# Minibinder edits against a Flavobacteriaceae transposase

The target is a transposase from Flavobacteriaceae.

Target sequence: MELSLDLLRFILPELLVSHFTIASHEIEKGTLHLYFEEKKDTPREEKHRILIAHGFHKELVVQDFPLRGKNVYLHIKRRRWLDKTTGQAVHRNWDLVAQGTRMTVEFAAFLKVLSQYQD

Starting binder: FSYQQLYNVMKELLSIVAREVEIKGGKDPREVAIYYDLKELVRMGEEGDKDFQREVEKFRARNQPYLYNLVTSAAIRENQ

The predicted pose of the binder on its target:
Amino acid sequence: MELSLDLLRFILPELLVSHFTIASHEIEKGTLHLYFEEKKDTPREEKHRILIAHGFHKELVVQDFPLRGKNVYLHIKRRRWLDKTTGQAVHRNWDLVAQGTRMTVEFAAFLKVLSQYQD
Amino acid sequence: FSYQQLYNVMKELLSIVAREVEIKGGKDPREVAIYYDLKELVRMGEEGDKDFQREVEKFRARNQPYLYNLVTSAAIRENQ
């Protein structure tokens, strides 16, 4: 069975699809893999900075989260930006994204995972 | 989502849910309720009903977590 991108966007939580693009999906050996890339829109909380794209953090792989116990893996590429004035790396503050949004407990936990950066 | 995108999604989702209801023999009341909701939404979309997009968004909001679980489970089963 092939799932259309529009169907995937429809069934995924709005918060996730509003900040990430579904790059691809694949199903193999009874396992579903979904691949997400953070959208290019710079973090709103950093709008006072002059930011340029600076690649991605190490891919985050989440199993069964925020979803119930299935063979589903979310592969998430979060972006980095460079502040041209300071030379500092900048990333989106997912705690601030969560503040203005209705979400389930499961997505609150997912957003906390998204706030954990390791390079 | 455009009107046409939502209509195509409703048809695809109806096809998936109809098969799930058949496989489970109509014994999951949530799936059966979703199935009948989808039949009405597809009819509305086909007829150009002015309330179609609004009713789709209401359907999405009330069923979101369940729809994801249903669709992903169906996709995994069909590819085993």

All structures and binding effects described here are computed predictions, not measurements.

## 1. F1I/L13R/N69D

F1I/L13R/N69D is predicted to weaken binding greatly, so the starting binder remains the working design. Originally, binder Phe1 lies against target Asp6, Arg9 and Phe10, Leu13 against target Leu7, and Asn69 against target Lys70. The mutant cannot be placed reliably. Putting a charge beside target Leu7 is one possible cause.

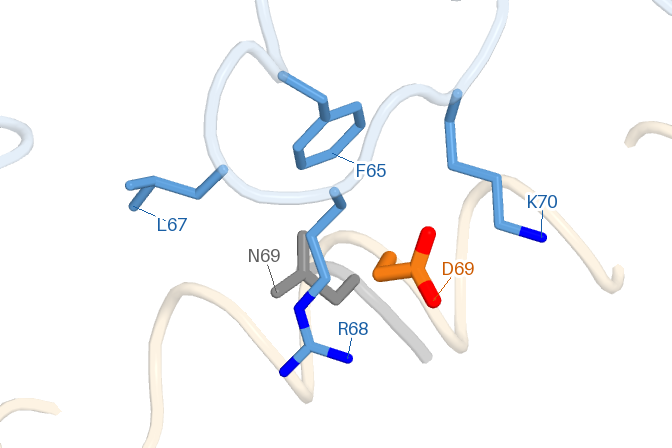
N69D, with the old side chain gray, the new one orange, and target Phe65, Leu67, Arg68 and Lys70 blue. Each close-up shows one of several predicted models, with close polar atoms joined by dashes; the text follows the consensus of the predictions, so the two can differ.

## 2. E12D/I16V/V71E

The E12D/I16V/V71E mutant shows far poorer predicted binding and is dropped. In the working design, binder Glu12 hydrogen-bonds to target Ser4, Ile16 touches target Met1, and Val71 meets target Leu3 and Ile11. No dependable pose emerges for the mutant, perhaps because burying glutamate among hydrophobic side chains is costly.

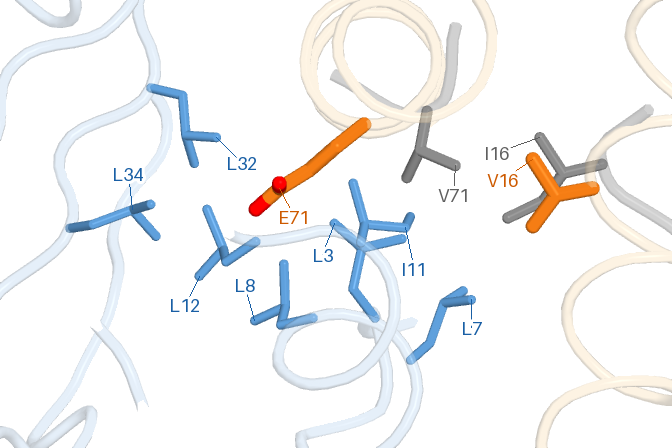
V71E and I16V with target Leu3, Leu7, Ile11 and nearby leucines.

## 3. R60K/L67E

R60K/L67E is classed as affinity-neutral in the prediction and is not kept. Binder Arg60 hydrogen-bonds to the backbone of target Arg9 and Phe10 and forms a salt bridge with target Glu14. Lysine retains only the packing against Phe10, while binder Glu67 settles against target Ile11. Arginine's polar contacts may be dispensable or compensated for.

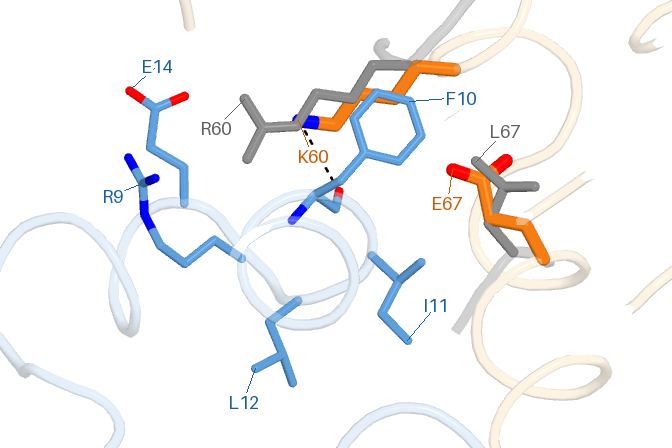
R60K and L67E with target Arg9, Phe10, Ile11 and Glu14.

## 4. A18S/E31M/Q53M

Applied to the working design, A18S/E31M/Q53M is predicted to be binding-neutral and is set aside. The edits lie in binder helices 1, 2 and 3 respectively, and none of these positions contacts the target consistently before or after.

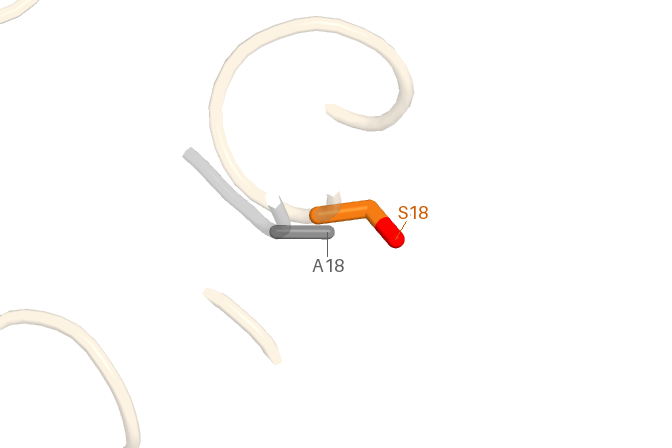
A18S, with no target residue near enough to draw.

## 5. Q5Y/Q64M

If Q5Y/Q64M is made, binding is expected to be comparable, so the working design stays. Binder Met64 replaces hydrogen bonds to the backbone of target Ile11 and Leu12 with packing against both and Pro13. Binder Tyr5 engages target Asp6, while binder Phe1 loses its contacts. These gains and losses may cancel.

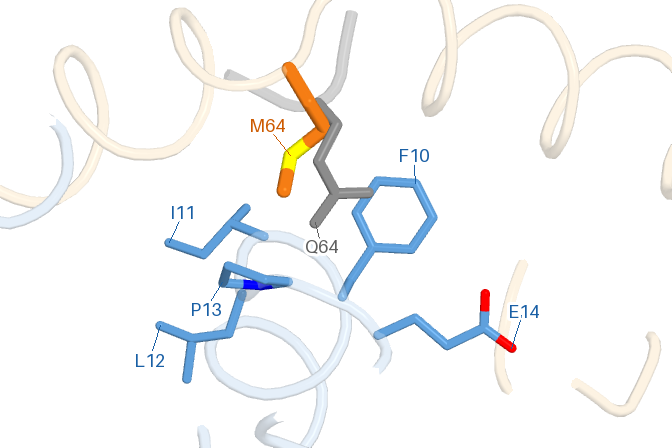
Q64M with target Phe10 through Glu14.

## 6. P65D/S73D

P65D/S73D strengthens predicted binding, and both helix 3 edits enter the working design. Binder Asp73 forms a salt bridge with target Lys70, which serine only grazes. Binder Asp65 brushes target Arg68, which also gains contacts with binder Tyr68 and Asn69. Acidic side chains plausibly complement this basic target loop, though neither edit is tested alone.

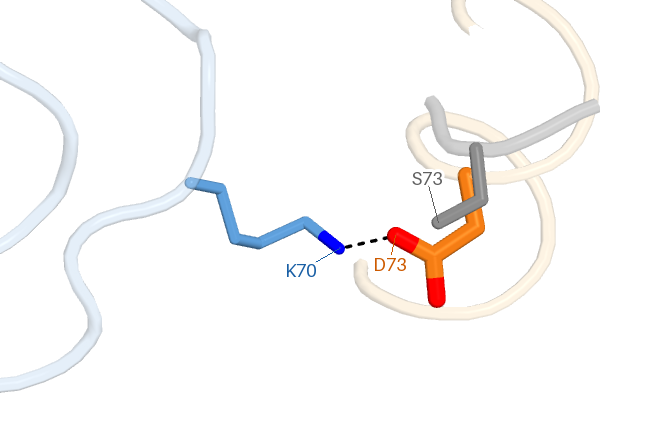
S73D with target Lys70.

## 7. L6M/I16V

The L6M/I16V mutant shows essentially unchanged predicted binding and is not adopted. In helix 1, binder Val16 still reaches target Met1. Binder Met6 loses leucine's contact with target Phe10, but binder Phe59 gains one. This tolerance suggests that I16V is not the main problem in mutant 2.

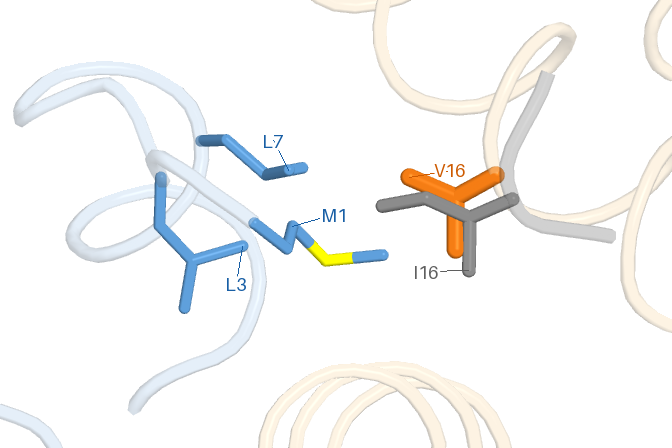
I16V with target Met1, Leu3 and Leu7.

## 8. V71M/I76Q

V71M/I76Q is classed as strongly affinity-reducing in the prediction and is discarded. Binder Met71 reaches beyond valine's partners, target Leu3 and Ile11, to Leu8, Leu12 and Leu32. Binder Gln76 largely gives up isoleucine's packing against target Gly30 and Asn71. Crowding at position 71 or lost hydrophobic contact at 76 may outweigh the added contacts.

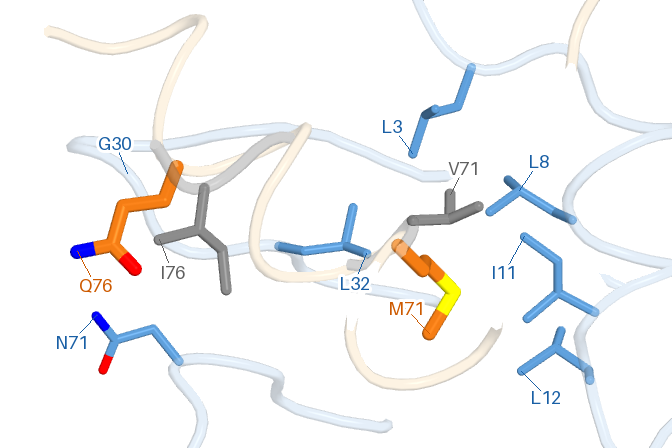
V71M and I76Q with target Leu3, Ile11, Gly30, Leu32 and Asn71.

## 9. F1W/Y68K/I76L

Applied to the working design, F1W/Y68K/I76L strongly disfavors predicted binding and is dropped. Binder Tyr68 lies against target Leu12, Phe65, Arg68 and Lys70 and hydrogen-bonds to target Asp64. Lysine keeps only Phe65 of these, adding target Ile11 and a salt bridge to target Glu106. Binder Trp1 keeps phenylalanine's partners, and binder Leu76 shifts toward target Thr31 and Leu32. Losing tyrosine is a plausible, unproven cause.

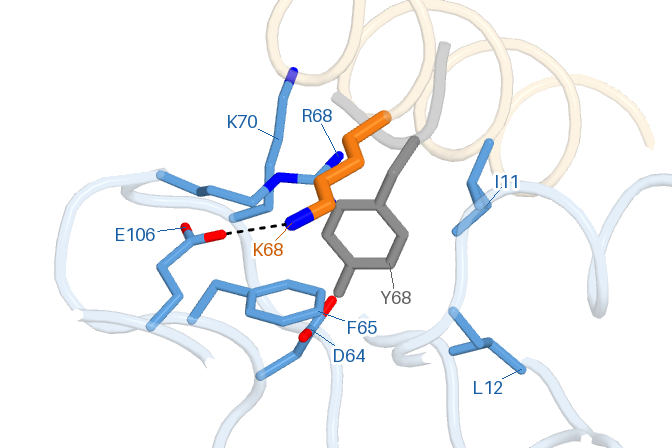
Y68K with target Ile11, Leu12, Asp64, Phe65 and Glu106.

## 10. F1M/L6D/A18S

If F1M/L6D/A18S is made, binding is expected to be better, and all three edits are carried forward. At the binder's N-terminus, Met1 touches only target Asp6, and neither it nor binder Asp6 retains contact with target Phe10. Binder Ser18 stays off the interface. Elsewhere, binder Phe59 meets target Phe10, Arg60 bonds to the backbone of target Leu12, and Asp65 forms a salt bridge with target Arg68. The benefit may therefore be indirect.

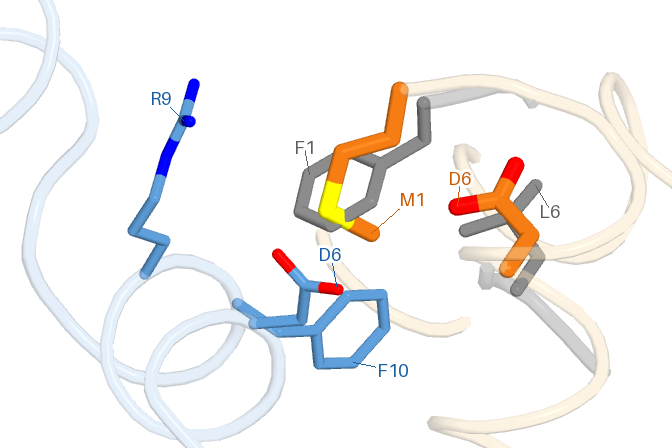
F1M and L6D with target Asp6, Arg9 and Phe10.

## 11. A33E/D37Q

A33E/D37Q is predicted to strengthen binding and joins the working design. Neither helix 2 position makes lasting target contact before or after. Binder Gln64 gains packing against target Ile11 and Leu12 but loses its hydrogen bond to the latter. The contacts do not clearly explain the improvement.

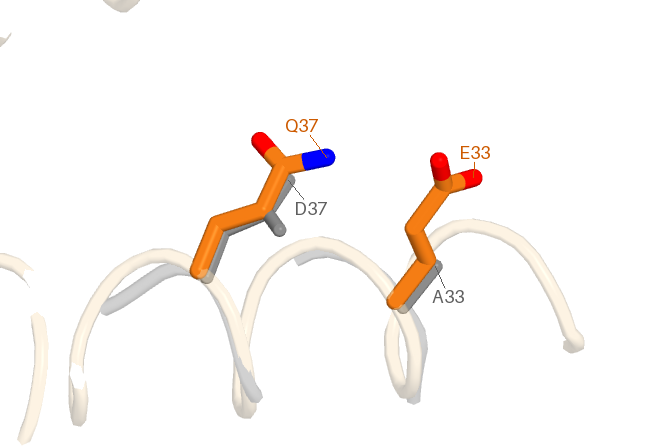
A33E and D37Q, with no target residue within drawing range.

## 12. N69L/D73E

The N69L/D73E mutant shows much poorer predicted binding and is rejected. Binder Asn69 and Asp73 hold target Lys70 through a hydrogen bond and a salt bridge. Neither replacement keeps a stable target contact, and the binder shifts, losing some contacts with target Phe10. Retaining the negative charge at position 73 appears insufficient, at least alongside N69L.

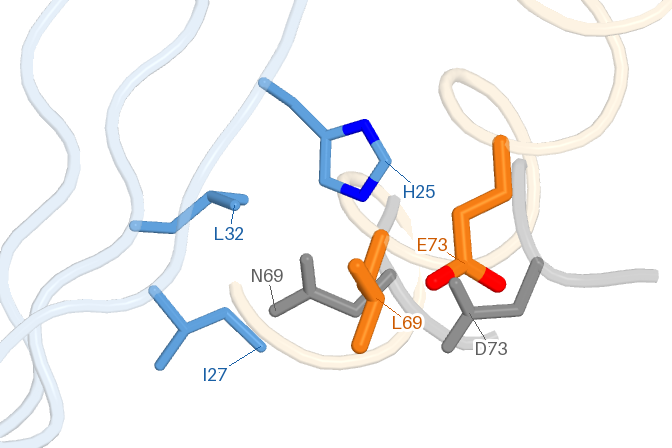
N69L and D73E with target His25, Ile27 and Leu32, the old binder overlaid on the new pose.

## 13. Q64I/Y68L

Q64I/Y68L is classed as sharply reducing predicted affinity and is not kept. Both new side chains touch target Ile11, but neither can hydrogen-bond. Binder position 64 loses its bond to the target backbone, and position 68 loses target Leu12, Asp64 and Phe65. Since mutant 5 tolerates a nonpolar residue at 64, suspicion falls on isoleucine's branched shape or the missing tyrosine.

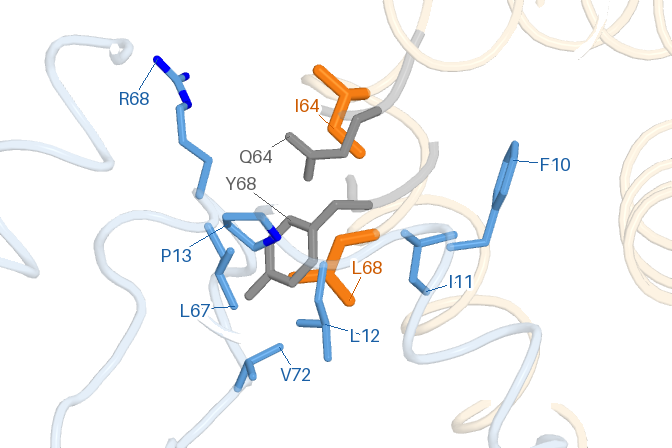
Q64I and Y68L with target Ile11, Leu12, Leu67 and Arg68.

## 14. T72M/A75I/N79Y

Applied to the working design, T72M/A75I/N79Y heavily disfavors modelled binding and is discarded. Binder Met72 and Tyr79 keep their predecessors' partners, including target Leu32 and Ile27 respectively, and binder Ile75 presses against target Leu3 and Ile27. However, binder Val71 loses target Leu3, and binder Gln64 loses its packing. Extra bulk at the end of helix 3 may disturb how it sits.

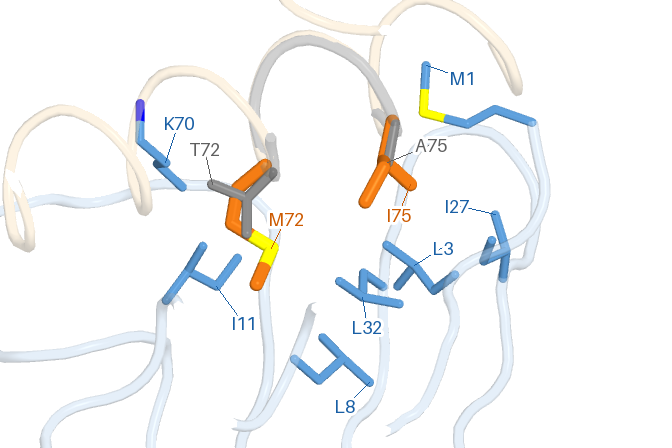
T72M and A75I with target Leu3, Ile27 and Leu32.

## 15. M1F/K24H/D65L

If M1F/K24H/D65L is made, binding is expected to be poorer, so the working design stands. Binder Leu65 trades the salt bridge with target Arg68 for contact with target Pro66. Binder Phe1 adds target Arg9, and binder position 24 remains off the interface. The lost charge pair may be responsible, though the edits are not separated.

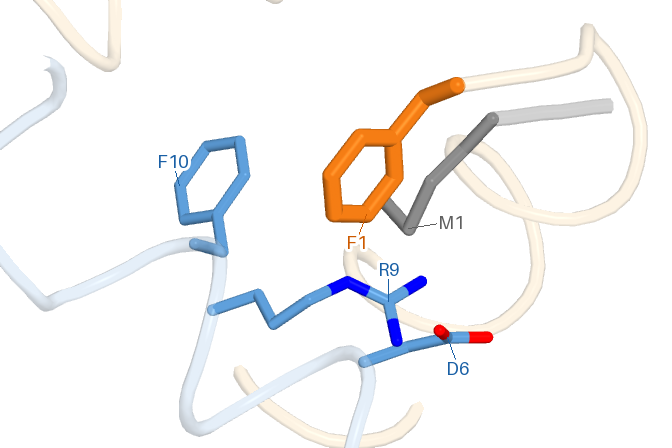
M1F with target Asp6, Arg9 and Phe10.

## 16. Q5F/Q64Y

Q5F/Q64Y greatly weakens predicted binding and is dropped. Binder Phe5 covers target Asp6, Arg9 and Phe10, where glutamine only skims Asp6. Binder Tyr64 still bonds to the backbone of target Ile11 but exchanges target Leu12 for Pro66. Meanwhile, binder Val9 loses target Leu7, and binder Glu12 loses its bond to the backbone of target Ser4. Mutant 5 tolerates a ring at position 5, so Tyr64 or the combination is the likelier cause.

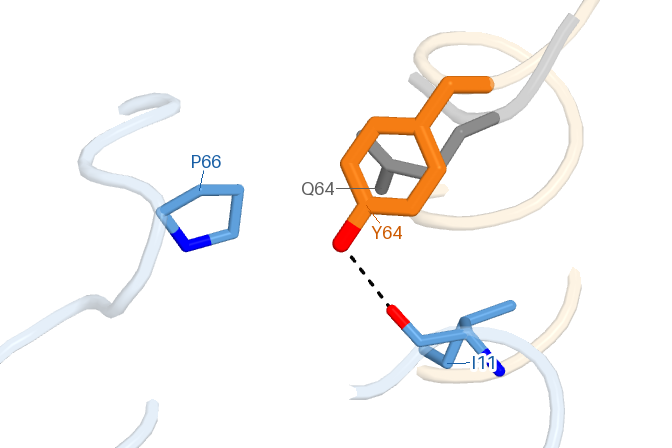
Q64Y with target Ile11 and Pro66, the old binder overlaid on the new pose.

## What the target wants from a binder

The best design carries F1M/L6D/A18S/A33E/D37Q/P65D/S73D and is predicted to bind far better than the start, with a confidently modelled interface.

Final binder: MSYQQDYNVMKELLSIVSREVEIKGGKDPREVEIYYQLKELVRMGEEGDKDFQREVEKFRARNQDYLYNLVTDAAIRENQ

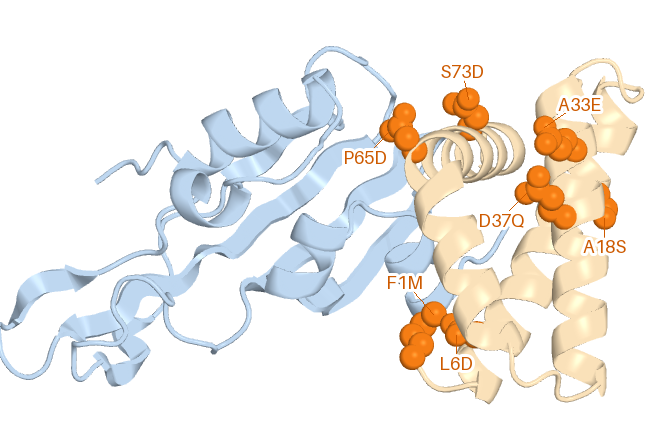
The final complex, with the target pale blue, the binder pale orange, and side chains that differ from the start as orange spheres.

The predictions favor a hydrophobic face on binder helices 1 and 3, where Val9, Met10, Leu13, Val56, Phe59, Leu67 and Val71 cover target Leu3, Leu7, Phe10 and Ile11. Binder Glu12, Arg60 and Gln64 add hydrogen bonds to the target backbone, although mutants carrying Lys60 or Met64 fare about the same.

They also favor tyrosine at binder position 68, which both packs and hydrogen-bonds, and binder Asp65, Asn69 and Asp73 facing the positive charges of target Arg68 and Lys70.

Changes to avoid, all inferred from combined edits, are charges at binder positions 13 and 71, extra bulk across 71, 72, 75 and 79, isoleucine or tyrosine at 64, and replacement of binder Tyr68, Ile76 or the polar residues facing the basic loop.